Engineer: The target is a thioredoxin family protein from the TACK group, possibly a single domain of it: MGEYSIMIFGADPPCPRCKATERVAIEASKELGLNVKVTHISALSEEADRYDILSTPAVVINDKVVISGRVPSKEEFKNLLIKEFGIKG

The starting design is a 66-residue minibinder: PSRAEKRELRRREREQVREFRRAVRRRLRRRNGGPPSDAEVERYVNQFREHVGEMIREMERAIAAQ

Where do they meet?

Analyst: The structures and binding effects here are all model predictions, so experiments might show something different. The binder's first helix lies across target Leu44 and Leu54 and points arginines at target Asp49 and Asp52. Its second helix meets the target's Pro13 to Arg17 stretch and the target loop carrying Ser55 and Thr56. Each variant is built on the best design so far, called the reference, and compared with it.

Engineer: What is the expected outcome of tyrosine in place of Gln16 and isoleucine in place of Glu19, in the binder's first helix?

Analyst: Binding is likely comparable to the reference, so neither is kept. Tyrosine preserves glutamine's hydrogen bond to the backbone of target Asp12 but loses its contact with target Leu44. Isoleucine rests against that leucine as glutamate does, suggesting that this contact needs no charge.

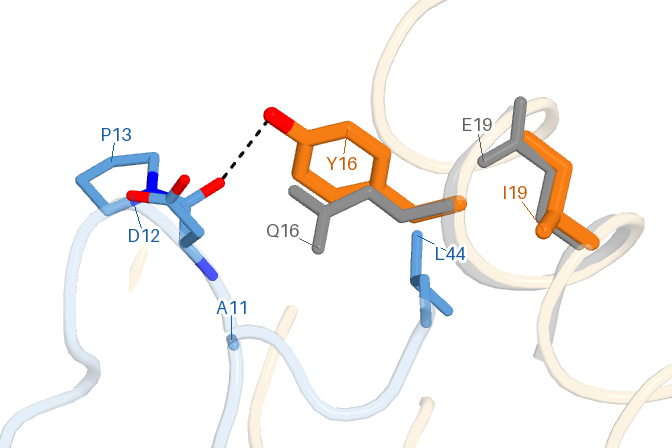
Tyrosine in place of Gln16 and isoleucine in place of Glu19, with old side chains gray, new ones orange, and target residues, including Asp12 and Leu44, blue. Dashes in these pictures mark polar contacts in a single prediction; some don't hold up in repeat predictions, and the text doesn't count them.

Engineer: Does phenylalanine in place of Tyr44, in the second helix, tighten or loosen the modelled complex?

Analyst: Neither, and the tyrosine stays. Both rings lie against target Leu54, so the hydroxyl appears to add little.

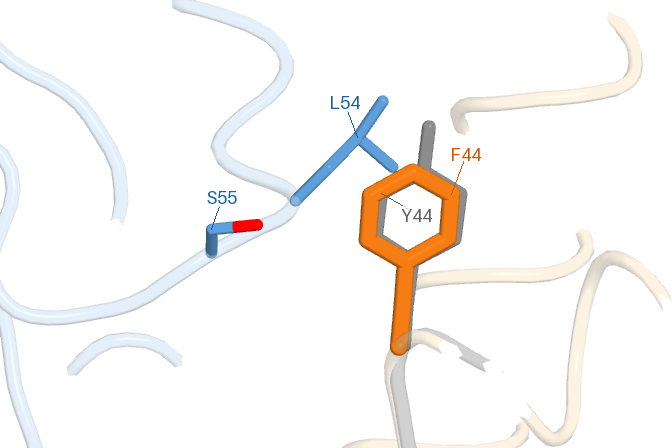
Phenylalanine in place of Tyr44, beside target Leu54 and Ser55.

Engineer: How's binding affected by isoleucine in place of Leu28 and aspartate in place of Glu58?

Analyst: Hardly at all in the prediction, so the reference stands. Isoleucine maintains the first helix's hydrophobic contact with target Leu54. On the second helix, the shorter aspartate only grazes target Pro16, where glutamate sits snugly, at no evident net cost.

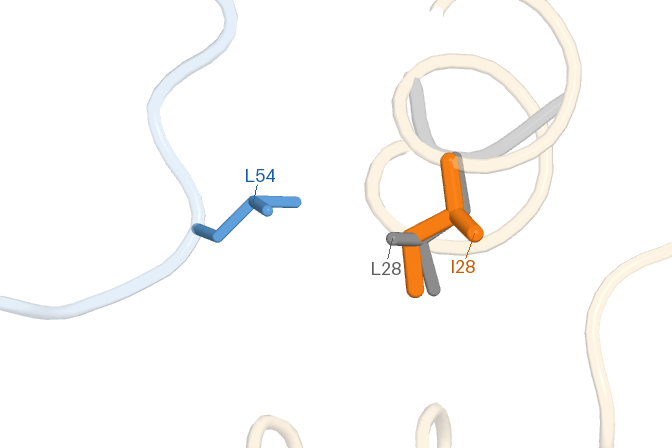
Isoleucine in place of Leu28, beside target Leu54.

Engineer: What should we expect from glutamine in place of Arg27, in the first helix?

Analyst: Binding is likely impaired, so arginine stays. It forms a salt bridge with target Asp49 and hydrogen bonds to the target backbone at Ala43 and Ile53. Glutamine contacts target Asp52 and Leu54, but of those polar links it retains only the one to Ile53. It probably lacks the reach and charge for the rest.

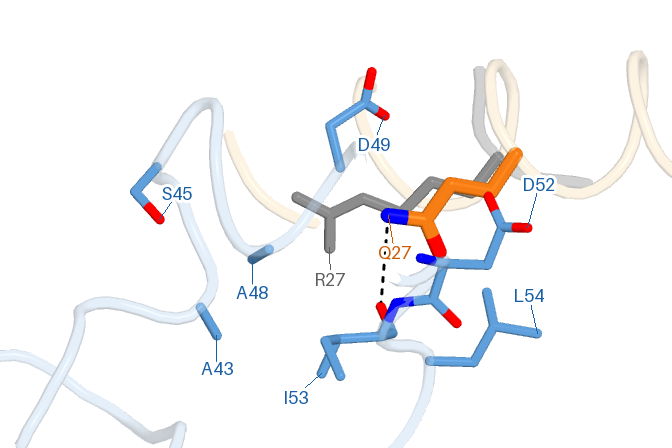
Glutamine in place of Arg27, with target Ala43, Asp49, Asp52 and Ile53.

Engineer: In the model, do tyrosine in place of Phe48 and asparagine in place of His51 tighten or loosen the complex?

Analyst: They tighten it, and both second-helix replacements enter the reference. Tyrosine covers target Ala11 and Thr56 as phenylalanine does. Asparagine keeps histidine's contact with target Cys15 and its hydrogen bonds to target Arg17 and Thr56, without pressing against the arginine. Nearby, binder Gln47 gains a hydrogen bond to the backbone of target Thr56. The helix may settle better against that loop, though this variant alone cannot apportion the credit.

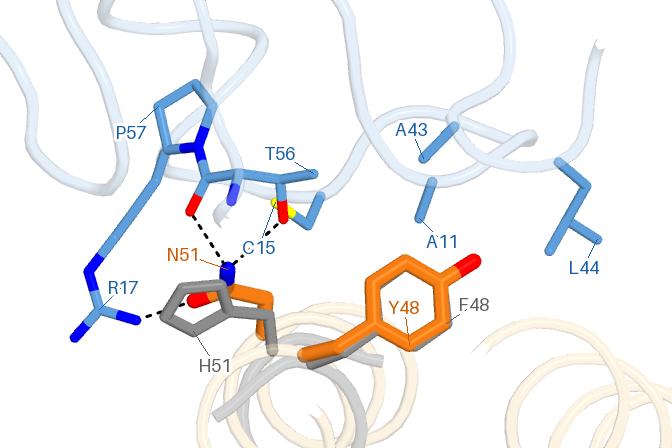
Asparagine in place of His51 and tyrosine in place of Phe48, with target Ala11, Cys15, Arg17 and Thr56.

Engineer: How's predicted binding affected by isoleucine in place of Tyr48 and aspartate in place of Asn51?

Analyst: Negatively, and both are dropped. Isoleucine loses the ring's contact with target Ala11 and only brushes target Thr56. Aspartate forms a salt bridge with target Arg17 but gives up the hydrogen bonds to that threonine. Binder Phe20 also comes away from target Leu54. Either replacement could be responsible.

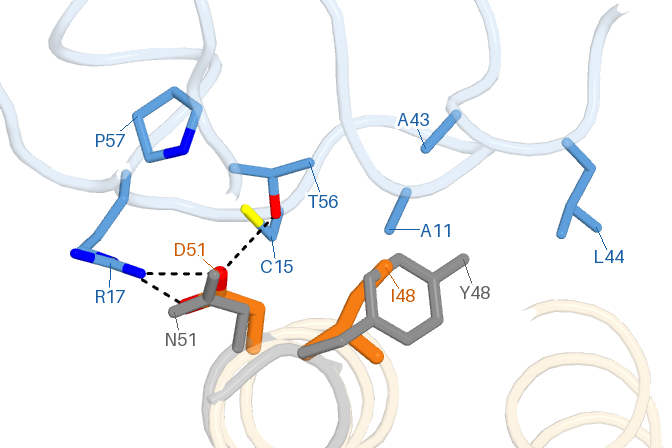
Aspartate in place of Asn51 and isoleucine in place of Tyr48, with target Ala11, Arg17 and Thr56.

Engineer: What is the expected outcome of phenylalanine in place of Tyr44 on the current reference?

Analyst: Likely comparable again, so it is not adopted. The ring still meets target Leu54, a nonpolar partner with no use for a hydroxyl.

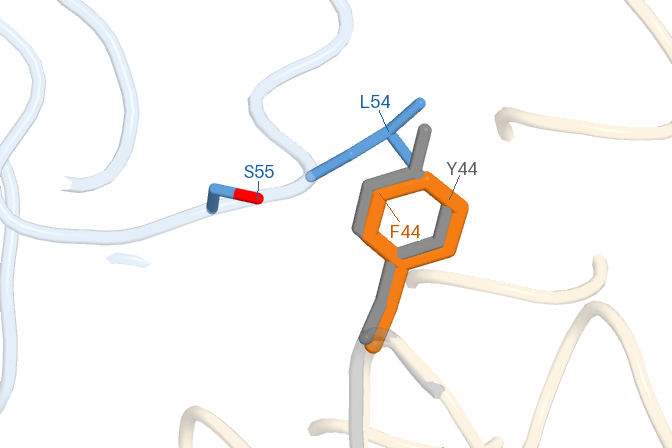
Phenylalanine in place of Tyr44, near target Leu54 and Ser55.

Engineer: Is the modelled complex tighter or looser with leucine in place of Phe20 and threonine in place of Glu54?

Analyst: Looser, so neither carries forward. On the first helix, leucine reaches target Ala43 and Leu44 but, unlike phenylalanine, misses target Leu54. Binder Val24 loses that contact too, although binder Arg31 picks it up. On the second helix, threonine still touches target Pro16 but cannot make glutamate's salt bridge to target Arg17. Both altered packing and lost charge may matter.

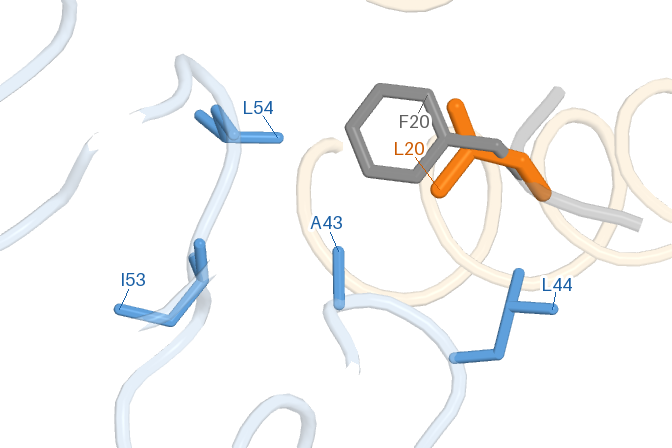
Leucine in place of Phe20, with target Ala43, Leu44 and Leu54.

Engineer: How's binding affected by lysine in place of Arg30 and glutamate in place of Asn51?

Analyst: It isn't, really, according to the model, and the reference is unchanged. Lysine reproduces arginine's salt bridge to target Asp52 and its hydrogen bond to the backbone of target Asp49. Glutamate loses the hydrogen bonds to target Thr56 but lies against it and pairs with the charge of target Arg17, which may compensate.

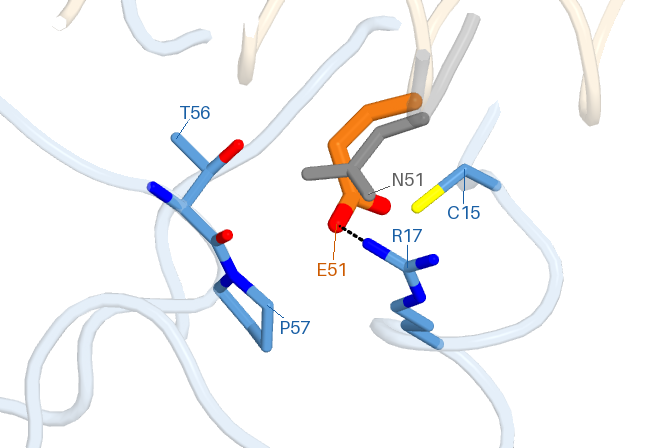
Glutamate in place of Asn51, with target Cys15, Arg17 and Thr56.

Engineer: Give me the expected outcome of tyrosine in place of Phe20 and leucine in place of Tyr48.

Analyst: Likely impaired relative to the reference, so both are discarded. The new tyrosine hydrogen bonds to the backbone of target Leu54, but packing against that residue is lost at binder positions 20 and 24. Leucine at position 48 keeps target Ala11 and loses target Thr56. The added hydrogen bond seemingly fails to offset the poorer packing.

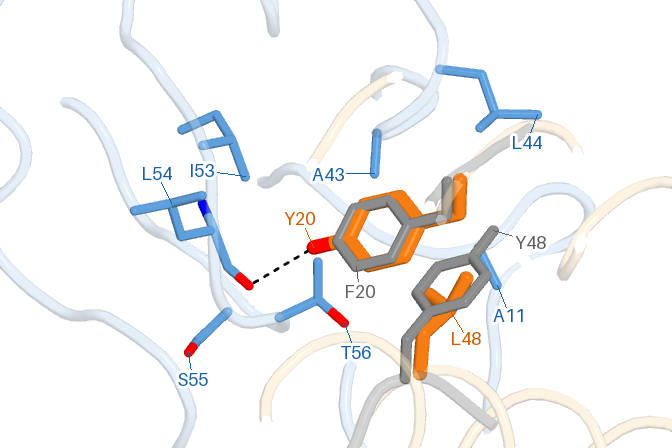
Tyrosine in place of Phe20 and leucine in place of Tyr48, with target Ala11, Leu44, Leu54 and Thr56.

Engineer: Do leucine in place of Asn51 and lysine in place of Glu54 tighten or loosen the computed complex?

Analyst: They loosen it and are left out. Leucine touches target Arg17 and Thr56, but its side chain cannot hydrogen bond to them, and binder Gln47 loses its bond to the threonine's backbone. Lysine puts a positive charge beside target Arg17, where glutamate offers a salt bridge. Repulsion and lost hydrogen bonds are both plausible causes.

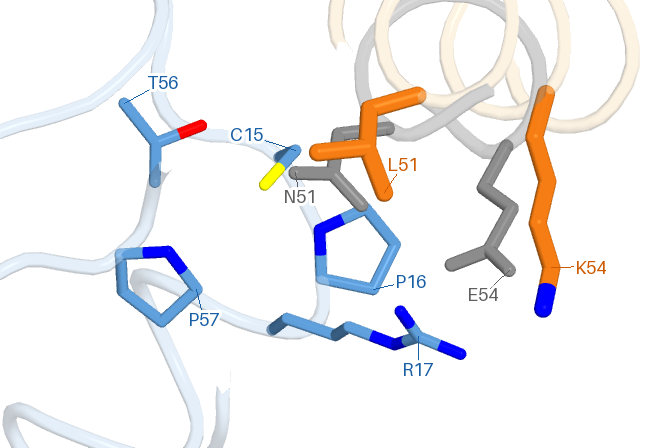
Leucine in place of Asn51 and lysine in place of Glu54, with target Pro16, Arg17 and Thr56.

Engineer: How's binding affected by phenylalanine in place of Tyr48 alone?

Analyst: It is predicted to be about the same, and tyrosine stays. Either ring covers target Ala11 and Thr56. This variant differs from the starting design only by binder Asn51, so the earlier gain probably comes from that asparagine.

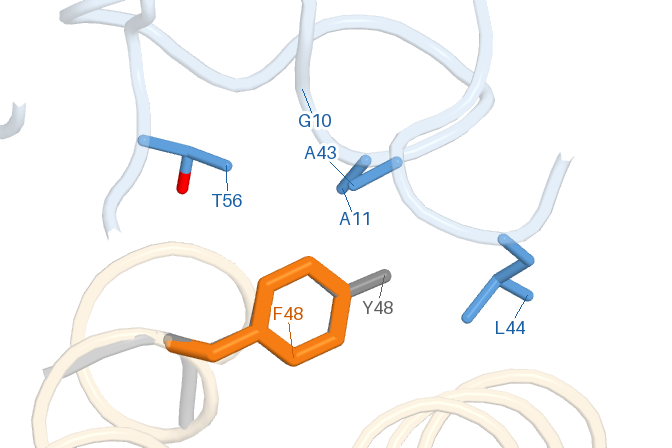
Phenylalanine in place of Tyr48, with target Ala11 and Thr56.

Engineer: What is expected of phenylalanine in place of Arg27 and aspartate in place of Glu54?

Analyst: Binding is likely impaired, and the reference holds. Phenylalanine leans on target Asp52 and Leu54 but makes neither arginine's salt bridge nor its backbone hydrogen bonds. Aspartate preserves the contact with target Pro16 and the salt bridge to target Arg17. That points toward position 27, without isolating it.

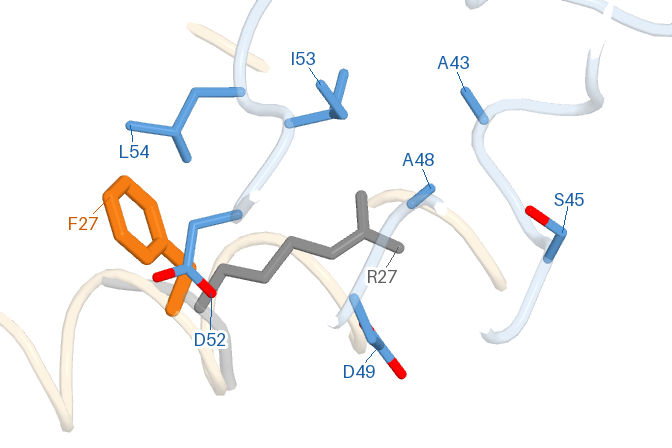
Phenylalanine in place of Arg27, with target Asp49, Asp52 and Leu54.

Engineer: In the model, does methionine in place of Gln16 tighten or loosen the complex?

Analyst: It tightens it, and methionine joins the reference. Glutamine hydrogen bonds to the backbone of target Asp12 and rests on target Leu44, whereas methionine only skims those residues and target Ala11. The contacts do not explain the gain.

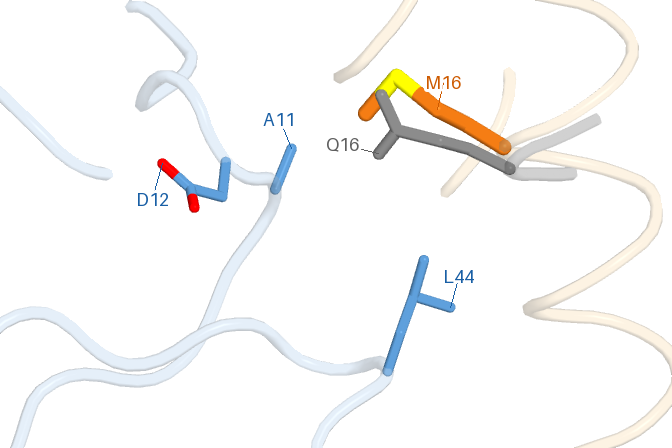
Methionine in place of Gln16, with target Ala11, Asp12 and Leu44.

Engineer: How's predicted binding affected by proline in place of Arg30 and alanine in place of Val52?

Analyst: Negatively, so neither is retained. Proline loses arginine's links to target Asp49 and Asp52 and, lacking a backbone amide hydrogen, may also disturb the first helix. On the second helix, alanine gives up valine's faint contact with target Ala11. Neither new residue engages the target consistently.

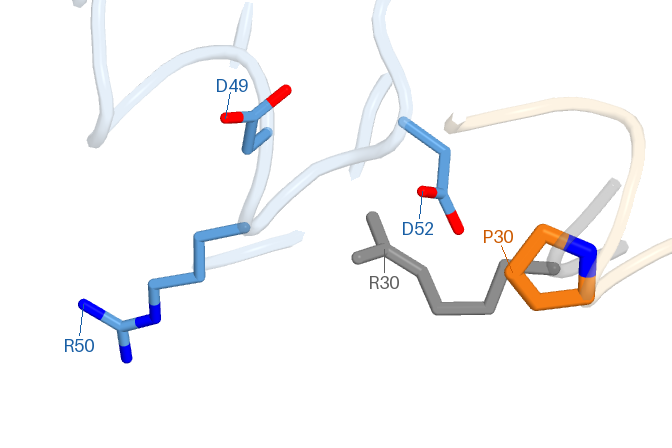
Proline in place of Arg30, with target Asp49, Arg50 and Asp52.

Engineer: Report the expected outcome of tyrosine in place of Arg27 and tyrosine in place of Glu58.

Analyst: Binding is likely to be severely impaired, and both are rejected. Binder Tyr27 hydrogen bonds to target Asp49 and lies against its neighbours, but offers no salt bridge, and binder Arg30 loses its bond to that aspartate's backbone. Binder Glu58 pairs with target Lys19 in this reference, while tyrosine scarcely reaches it. Removing a charge pair from each helix may explain the large drop.

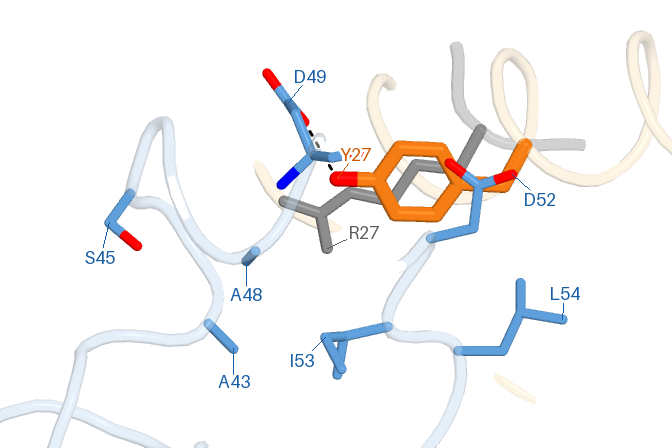
Tyrosine in place of Arg27, with target Asp49, Asp52, Ile53 and Leu54.

Engineer: Do lysine in place of Arg27 and valine in place of Arg31 tighten or loosen the modelled complex?

Analyst: They loosen it, so both arginines stay. Lysine keeps the salt bridge to target Asp49 and the bond to the backbone of target Ile53, but loses target Ala43 and Ala48. Valine exchanges a glancing contact with target Leu54 for one with target Asp52. Arginine's branched head at position 27 probably offers more than charge, though valine may share the blame.

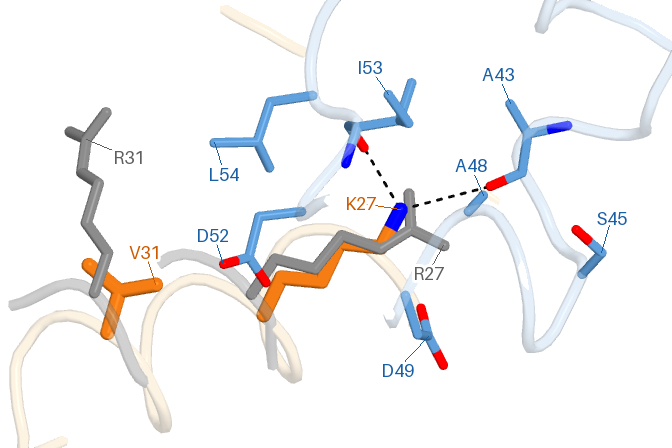
Lysine in place of Arg27 and valine in place of Arg31, with target Ala43, Asp49, Asp52 and Ile53.

Engineer: Which design is best overall?

Analyst: The one with methionine in place of Gln16, tyrosine in place of Phe48 and asparagine in place of His51. It is predicted to bind far better than the starting design, and its interface is modelled with confidence.

Its sequence is: PSRAEKRELRRREREMVREFRRAVRRRLRRRNGGPPSDAEVERYVNQYRENVGEMIREMERAIAAQ

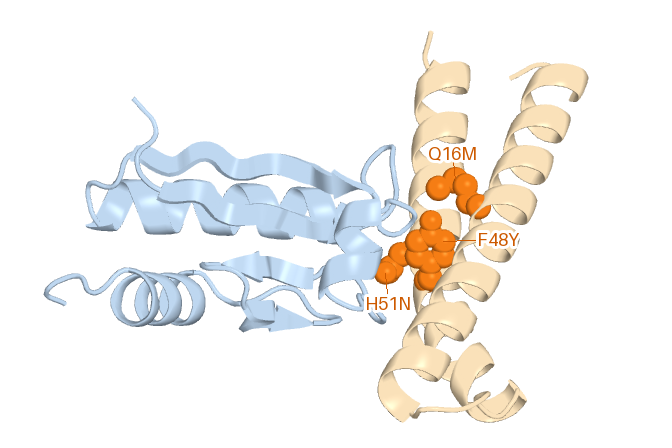
The final complex, with the target pale blue, the binder pale orange, and binder Met16, Tyr48 and Asn51 as orange spheres.

Engineer: What does this target want from a binder?

Analyst: On the first helix, the predictions favor arginine at position 27, joining target Asp49 and the nearby backbone. Positive side chains at 26 and 30 pair with the same acidic patch, and lysine appears adequate at 30. Methionine is preferred to glutamine at 16, for unclear reasons.

For packing, they favor phenylalanine at binder position 20, with hydrophobic side chains at 24, 28 and 44 around target Leu54, and either phenylalanine or tyrosine at 48 beside target Ala11. Further along the second helix, they favor asparagine at 51 to bond with target Arg17 and Thr56, though glutamate seems tolerated, and an acidic residue at 54 facing that arginine. Binder Gln47, Met55 and Glu58 complete this face.

The predictions most directly discourage giving up binder Arg27. The other warnings come from paired replacements and are less certain: avoid leucine or tyrosine at 20, proline at 30, aliphatic side chains at 48, leucine or aspartate at 51, and a neutral or positive residue at 54.